# Shaping a minibinder for Ani s 5

How can a small protein grip a surface that mixes oily side chains, charged groups and a run of prolines? Burying nonpolar atoms takes a close fit, while burying a charge usually takes a partner. The target is Ani s 5, an SXP/RAL-2 family protein from Ascaridoidea, and the binder has 81 residues. None of these binders has been made or assayed, so all structures and binding effects are computed.

Target sequence: MKTLIVAALFCTIGMALADDTPPPPPFLAGAPQDVVKAFFELLKKDETKTDPEIEKDLDAWVDTLGGDYKAKFETFKKEMKAKEAELAKAHEEAVAKMTPEAKKADAELSKIAEDDSLNGIQKAQKIQAIYKTLPQSVKDELEKGIGPAVPQ

Starting binder: MSEAIEALALFRYRGPSAMRGILFAWLMQYLEENGLDTKREVLRAVKAMLRYYRDIMSDALVADFEALIEFLEREVEEEEQ

Backbone model:
């Protein structure tokens, strides 16, 4: 663990790009480590905020960074929207194969997950509360995307 | 549809407190940029992200990554059976 971190530090002195190091979010590519750390600190401070509130705080913070960070963040938000649409389509296709009971559970869970008035902690608590009431077969469908052999 | 997208679509709404659109977009863009597509590759990527960034993450964000790892480990194990 620490040996790999030390090796990465030695590789920053004129060497090729550091392998095995996951990059920060794309809008922070090439950013100094204290900027990357500030991003995670903002997420920590905002963990009780809703997704729209977090995006607003990120917009304000990115504005303070100067350079091309604002342009990179606008591009990242556009790509984020495209990725969310990709996931939503994949999710809909998986749900279409589920039993009616699993579809009903999915609808309840999705309503909570998509509720922009809730923060992530509230969403997790509400989702957990529903999830623990579900039969194991329904939980399996939701986690595996495979309904029972008999269609609805 | 890629194996990675299918797995993440099933996890999309079940994350604990902070696995949000921003974090999914970060993960998905990382996977795309590195040509990572299988469930095992996604699992390895999420583990690497957690290992590297853990010290500057909140406890809630760490819990989100751990939940995703646990989910992916089950998906990988079942695929191999």
């Amino acid at each position: 663990m620490k040996t790999l971190i030390v090796a990465a530090l030695f590789c920053t002195i004129g060497m090729a790009l550091a392998d095995d190091t996951p990059p920060p979010p794309p809008f922070l590519a090439g950013a100094p480590q204290d900027v990357v750390k500030a991003f995670f600190e903002l997420l920590k401070k905002d963990e009780t905020k809703t997704d729209p509130e977090i995006e607003k705080d990120l917009d304000a913070w990115v504005d303070t960074l100067g350079g091309d960070y604002k342009a990179k963040f606008e591009t990242f938000k556009k790509e984020m929207k495209a990725k969310e649409a990709e996931l939503a389509k994949a999710h809909e296709e998986a749900v279409a194969k589920m039993t009616p009971e699993a579809k009903k559970a999915d609808a309840e869970l999705s309503k909570i997950a998509e509720d922009d008035s809730l923060n992530g902690i509230q969403k997790a608590q509400k989702i957990q509360a529903i999830y623990k009431t579900l039969p194991q077969s329904v939980k399996d469908e939701l986690e595996k995307g495979i309904g029972p052999a008999v269609p609805q | 549809m890629s194996e990675a997208i299918e797995a993440l679509a099933l996890f999309r709404y079940r994350g604990p407190s902070a696995m949000r659109g921003i974090l999914f977009a970060w993960l998905m863009q990382y996977l795309e940029e590195n040509g990572l597509d299988t469930k095992r590759e996604v699992l390895r990527a999420v583990k690497a992200m957690l290992r590297y960034y853990r010290d500057i993450m909140s406890d809630a964000l760490v819990a989100d990554f751990e939940a995703l790892i646990e989910f992916l480990e089950r998906e990988v194990e079942e695929e191999e059976q």

Each round mutates the parent sequence, the best binder so far, and is judged against it. Only a favorable variant becomes the next parent.

## Leucine in place of Trp26

The binder's Trp26 rests against target Pro24, Pro25 and Phe40 and hydrogen-bonds to the backbone of Pro23. Can a smaller hydrophobic residue do its job?

The mutation is computed to be strongly unfavorable, and no reliable binding arrangement emerges. Leucine has neither the broad ring nor its NH donor, and either could be missed.

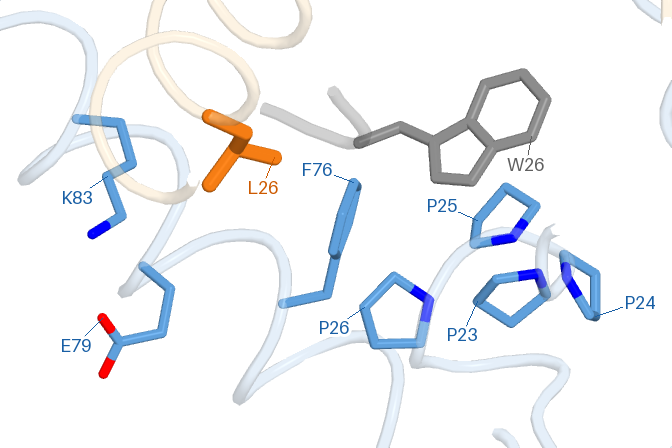
Leucine in place of Trp26, overlaid on the parent's pose near target Pro23, Pro24 and Pro25, with the old side chain gray, the new one orange and target residues blue. Each close-up shows one of several predicted models, with close polar atoms joined by dashes; the text counts only contacts that most of the models share.

## Phenylalanine in place of Gln29

Gln29, on the binder's second helix, lies against target Pro26 and Phe76. What does an aromatic ring do here?

It is computed to be favorable and enters the parent sequence. Phe29 keeps those contacts and reaches target Glu79 and Lys83. A ring probably suits the nonpolar neighbors better than an amide.

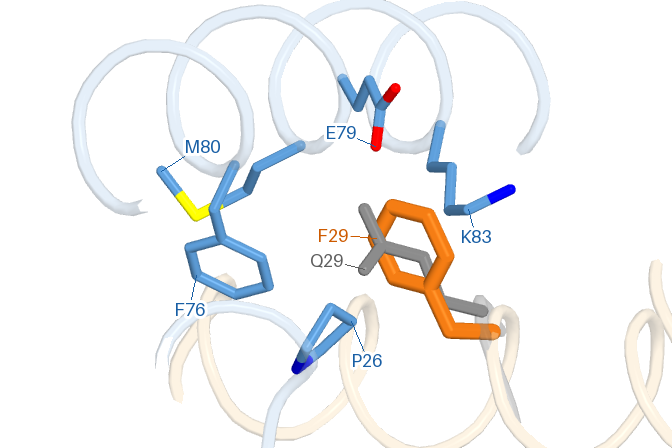
Phenylalanine in place of Gln29, with target Pro26, Phe76, Glu79 and Lys83.

## Alanine in place of Phe24, serine of Asn34, glutamate of Met49, lysine of Ser58

Phe24 touches target Leu87, Met49 touches target Pro22, and Ser58 touches target Lys44; Asn34 has no lasting partner. How does this set fare?

It is computed to be strongly unfavorable, leaving the binder's placement uncertain. Lost nonpolar surface, a charge against proline or repulsion between lysines could each contribute.

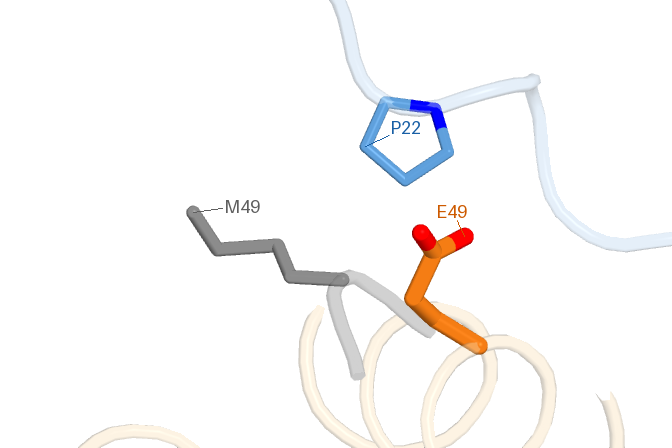
Glutamate in place of Met49, overlaid on the parent's pose beside target Pro22.

## Tyrosine in place of Ile5, leucine of Pro16, tyrosine of Asn34, tryptophan of Tyr52

Ile5 meets target Glu86, Pro16 grazes target Ala124, Asn34 is free, and Tyr52 covers target Thr21 and Pro22. Does added bulk help?

The variant is computed to be very unfavorable. Trp52 keeps its partners and Tyr34 finds target Pro23, but the binder shifts and its Ala9 leaves target Ala90 and His91. The local gain apparently cannot offset a disturbed fit.

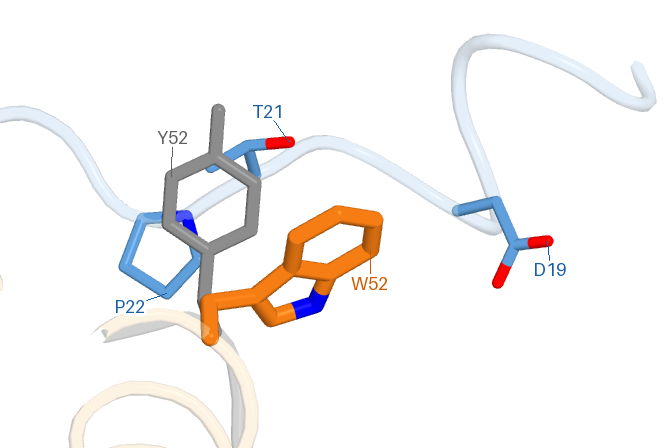
Tryptophan in place of Tyr52, with target Asp19, Thr21 and Pro22.

## Serine in place of Tyr13, glutamine of Arg20, leucine of Ala25

Tyr13 contacts target His91, Leu109 and Ala113. Arg20 forms a salt bridge with target Asp51, a backbone hydrogen bond with Glu47 and a contact with Ile54. Ala25 sits against target Phe76 and Met80. What follows when all three change?

The result is computed to be strongly unfavorable. In a shifted pose, Ser13 only brushes target Ile127, Gln20 has no steady partner, and Leu25 gains none. Losing the arginine's interactions is one plausible cost.

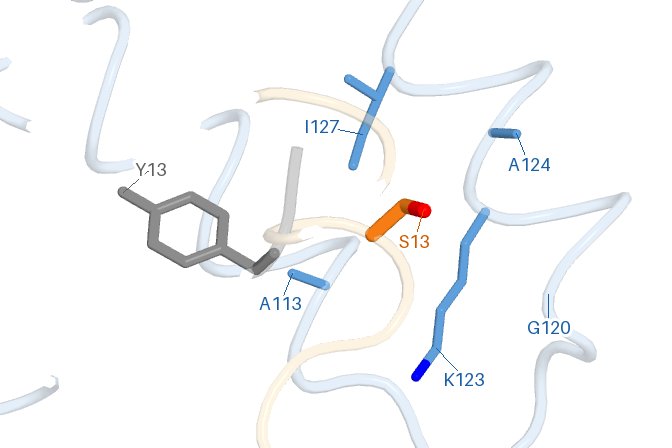
Serine in place of Tyr13, with the old binder overlaid on the new pose near target Ala113, Ala124 and Ile127.

## Phenylalanine in place of Tyr30 and Asn34, histidine of Met49

Tyr30 lines target Pro22 and Pro23, Met49 also meets Pro22, and Asn34 lacks a partner. Do different rings suit these prolines?

Together they are computed to be very unfavorable, with no dependable docking. A more polar residue at 49 may matter, but the mutations cannot be separated.

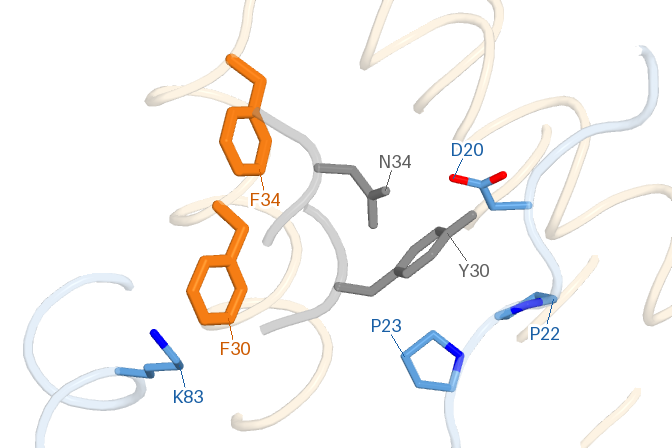
Phenylalanine in place of Tyr30 and Asn34, overlaid on the parent's pose near target Asp20, Pro22 and Pro23.

## Glutamate in place of Asn34, methionine of Ile56

Asn34 makes no steady contact, while Ile56, on the third helix, leans on target Lys37 and Phe40. What does this pair change?

It is computed to be favorable, and both mutations are kept. Met56 additionally reaches target Val36, while Glu34 only skims target Asp19. Methionine's flexible reach may explain the gain, though it is not tried alone.

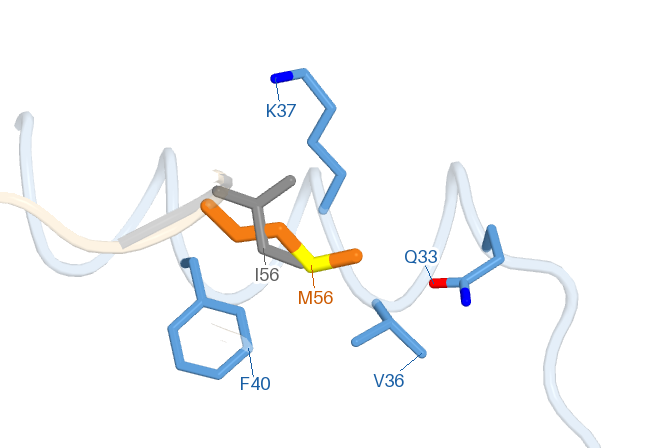
Methionine in place of Ile56, with target Val36, Lys37 and Phe40.

## Leucine in place of Ile5, glutamine of Glu34, asparagine of Tyr52, glycine of Arg74

On the target, Ile5 touches Glu86, Glu34 skims Asp19, Tyr52 covers Thr21 and Pro22, and Arg74 pairs with Glu143. Are these side chains replaceable?

The combination is computed to be strongly unfavorable and yields no trustworthy complex. It removes a ring and a salt bridge, and glycine may also loosen the fourth helix.

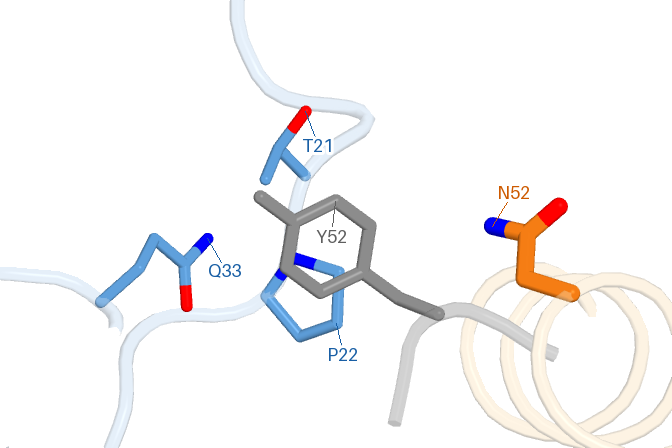
Asparagine in place of Tyr52, overlaid on the parent's pose near target Thr21 and Pro22.

## Phenylalanine in place of Ile5, aspartate of Ile22

Ile5 contacts target Glu86, and Ile22 nestles against target Phe76 and Met80. How are a ring and an acid received?

They are computed to be very unfavorable, and the binder finds no convincing position. Stripping water from a carboxylate in such oily surroundings is a likely penalty.

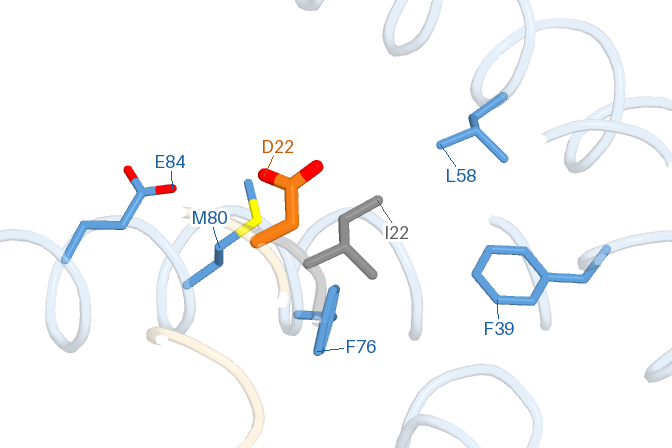
Aspartate in place of Ile22, overlaid on the parent's pose near target Phe39, Phe76 and Met80.

## Leucine in place of Trp26, aspartate of Tyr53

Both rings contact the target's prolines and Phe40. Trp26 hydrogen-bonds to the target backbone at Pro23, and Tyr53 at Pro22 and Pro23. What happens without them?

This is computed to be strongly unfavorable, with no credible pose. Leucine at 26 has already had that effect alone, so the aspartate's share is unknown.

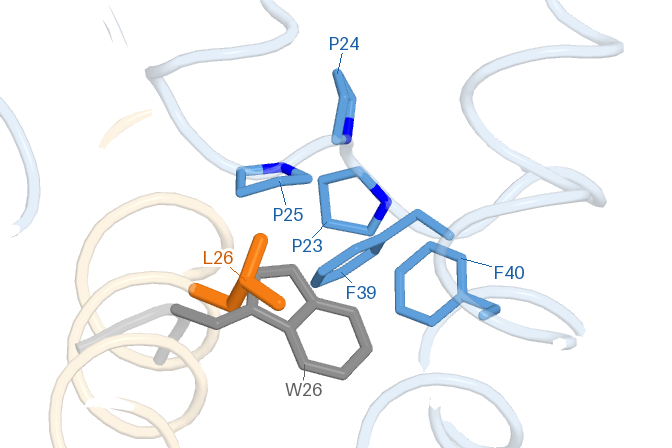
Leucine in place of Trp26, with target Pro23, Pro24, Pro25 and Phe40.

## Lysine in place of Arg14, proline of Gly21, arginine of Ala60

Arg14 hydrogen-bonds to target Tyr131 and pairs with Glu143. Gly21 barely meets target Met80 and Glu84, and Ala60 grazes target Glu47. Where does the balance fall?

The trio is computed to be favorable and is carried forward. Lys14 still touches target Glu143 but loses the polar bonds. Pro21 meets target Asp51, and Arg60 contacts target Ile121 and forms a salt bridge with Glu47. These additions, and perhaps proline stiffening the start of the second helix, may outweigh the losses.

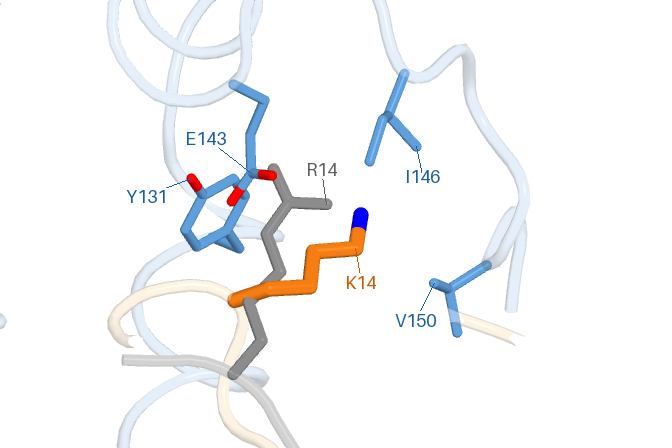
Lysine in place of Arg14, with target Tyr131 and Glu143.

## Lysine in place of Leu10, isoleucine of Leu23

Leu10 lies against target Lys144, and Leu23 against target Phe39 and Leu43. Do a new charge and a moved branch matter?

The pair is computed to be about neutral and is not kept. Lys10 hydrogen-bonds to the backbone of target Lys144, but Ile23 only grazes target Leu43 and Arg60 loses its salt bridge. Gains and losses seem to cancel.

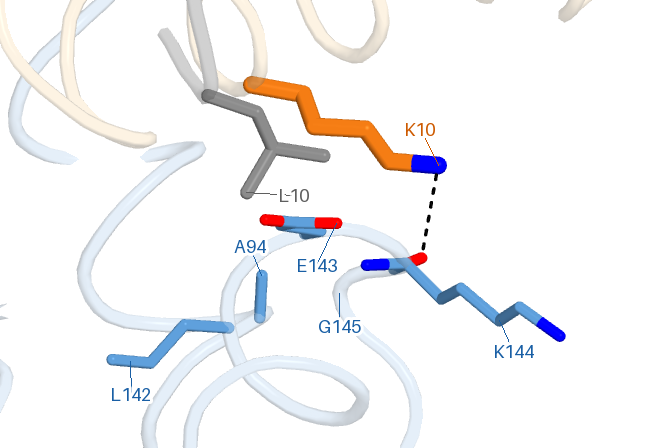
Lysine in place of Leu10, with target Glu143 and Lys144.

## Threonine in place of Glu32, phenylalanine of Leu61, arginine of Phe71

Glu32 pairs with target Lys83, Leu61 touches target Phe40, and Phe71 touches target Glu143. Is this exchange worthwhile?

It is computed to be very unfavorable. The binder moves: Thr32 scarcely reaches Lys83, and Phe61 meets target Leu43 instead of Phe40. Arg71 hydrogen-bonds to the backbone of Glu143, apparently too little compensation.

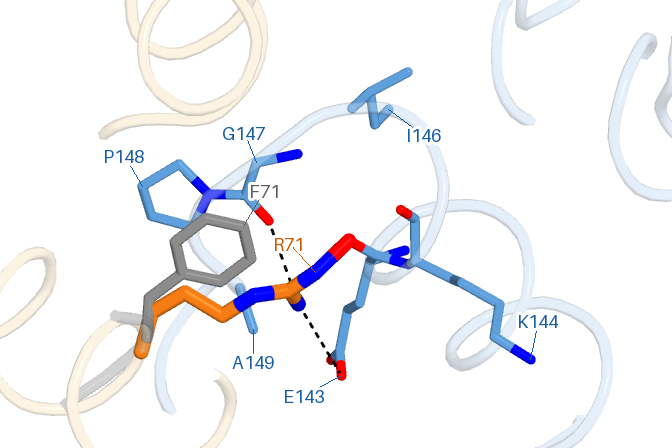
Arginine in place of Phe71, with target Glu143, Lys144 and Pro148.

## Leucine in place of Ile5 and Ala25, asparagine of Glu6, arginine of Glu78

Ile5 touches target Glu86, and Ala25 fits against target Phe76 and Met80. Glu6 and Glu78 only graze target Ala90 and Lys144, respectively. How does the interface respond?

The set is computed to be strongly unfavorable. The pose changes, Leu5 moves to target Glu143, and Leu25 trades target Phe76 for Lys83. Both variants carrying Leu25 shift, suggesting limited room there, although both include other mutations.

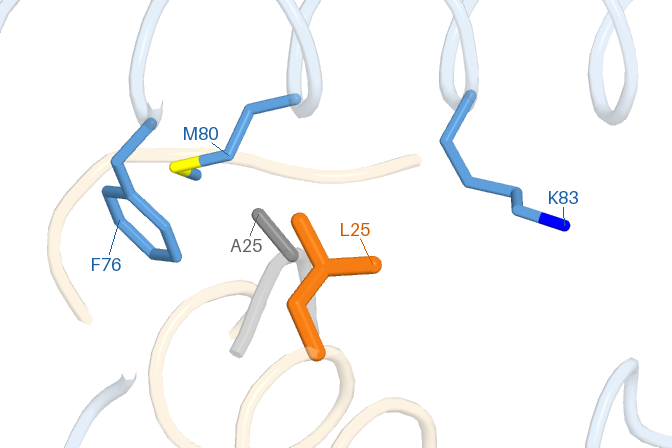
Leucine in place of Ala25, with target Phe76, Met80 and Lys83.

## Glutamine in place of Leu8, alanine of Met28, asparagine of Arg60, tyrosine of Phe71

On the target, Leu8 brushes Leu87, Met28 spans Lys83, Glu86 and Leu87, Arg60 engages Glu47 and Ile121, and Phe71 meets Glu143. What do smaller or more polar residues achieve?

They are computed to be unfavorable. In the altered pose, Ala28 retains only Lys83, Tyr71 leaves Glu143, and Asn60 hydrogen-bonds to Glu47 but loses Ile121. Reduced packing and the missing charge pair may both count.

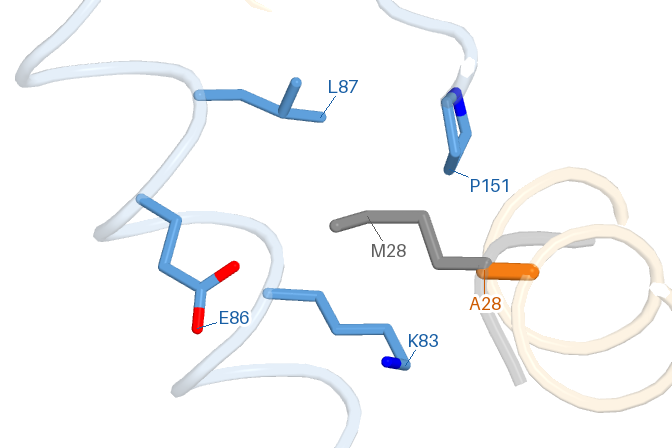
Alanine in place of Met28, with target Lys83, Glu86 and Leu87.

## Arginine in place of Tyr52, glutamine of Glu70 and Glu75

Tyr52 covers target Thr21 and Pro22. Glu70 has no steady partner, and Glu75 barely reaches target Glu143 and Lys144. Does a more positive binder benefit?

The change is computed to be very unfavorable, with no well-supported complex. Losing the ring against proline is the likeliest cause, since the glutamates make little contact.

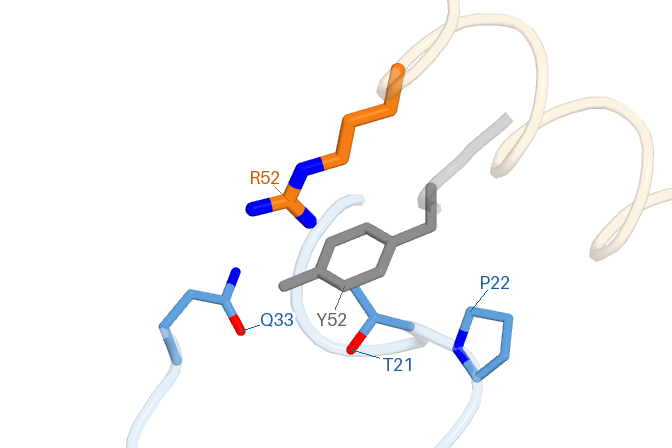
Arginine in place of Tyr52, overlaid on the parent's pose near target Thr21 and Pro22.

## Glutamate in place of Met1, aspartate of Met28, tyrosine of Ser58

Met1 touches target Ala90 and Glu93, and Met28 spans target Lys83, Glu86 and Leu87. Ser58 contacts target Lys44 and hydrogen-bonds to Glu47. Can acids and a ring improve on this?

The variant is computed to be strongly unfavorable. Asp28 forms a salt bridge with Lys83 and Tyr58 reaches target Leu43, but Glu1 disengages and the binder shifts. Several first-helix contacts disappear, which may outweigh the new ones.

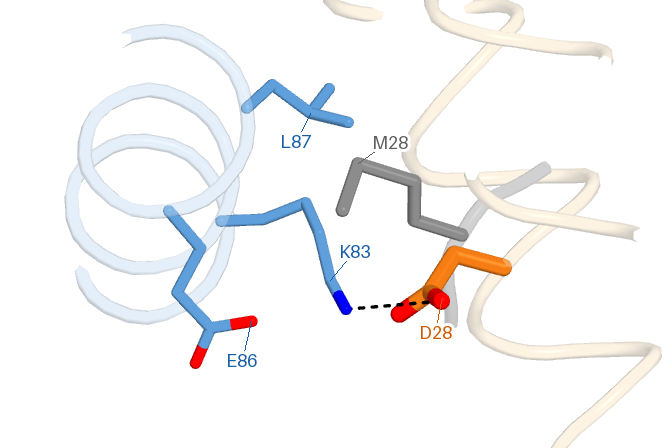
Aspartate in place of Met28, with target Lys83, Glu86 and Leu87.

## Arginine in place of Tyr13, alanine of Pro16, valine of Ile22, isoleucine of Met28

On the target, Tyr13 contacts His91, Ser110 and Ala113, and Pro16 grazes Gly120. Ile22 sits among Phe27, Phe39, Phe76 and Met80, while Met28 spans Lys83, Glu86 and Leu87. What comes of reshaping all four?

The set is computed to be favorable and is adopted. The pose adjusts, and Arg13 hydrogen-bonds to target His91. Val22 settles among target Phe39, Leu43, Leu58 and Phe76, Ile28 keeps only Lys83, and Ala16 brushes target Gln128. The binder's Arg12 gains a salt bridge with target Glu84. Better overall seating may explain the result, but no single mutation can be credited.

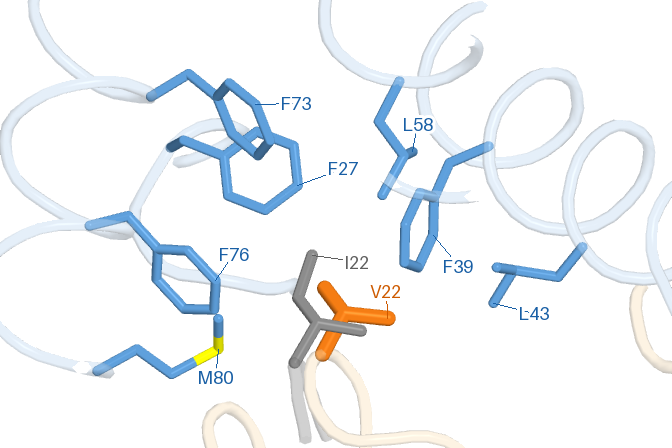
Valine in place of Ile22, with target Phe39, Leu43, Leu58 and Phe76.

## What Ani s 5 asks of a binder

That last variant is the best overall, with a confidently modelled interface and predicted binding far more favorable than at the start.

Final binder: MSEAIEALALFRRKGASAMRPVLFAWLIFYLEEEGLDTKREVLRAVKAMLRYYRDMMSDRLVADFEALIEFLEREVEEEEQ

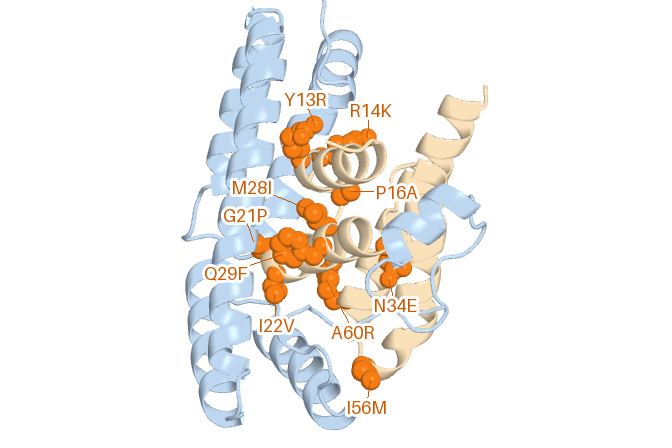
The final complex, with the target pale blue, the binder pale orange and side chains that differ from the start as orange spheres.

The predictions favor aromatic rings along the target's proline run: binder Trp26, Phe29, Tyr30, Tyr52 and Tyr53, with Trp26 and Tyr53 also hydrogen-bonding to its backbone. The evidence is clearest for Trp26 and Phe29, the only positions mutated alone.

They also favor nonpolar side chains of suitable size. Binder Val22, Leu23 and the small Ala25 fit the patch around target Phe39, Leu43 and Phe76, while binder Met56, Met57 and Leu61 surround target Phe40. Charges sit opposite partners, with binder Arg12, Lys14, Arg20 and Glu32 facing target Glu84, Glu143, Asp51 and Lys83, respectively.

The predictions argue against leucine at 26 and, less conclusively, against acids at nonpolar contacts, extra bulk at 25 and replacing Tyr52. A new hydrogen bond or salt bridge is best judged by how the whole binder then sits.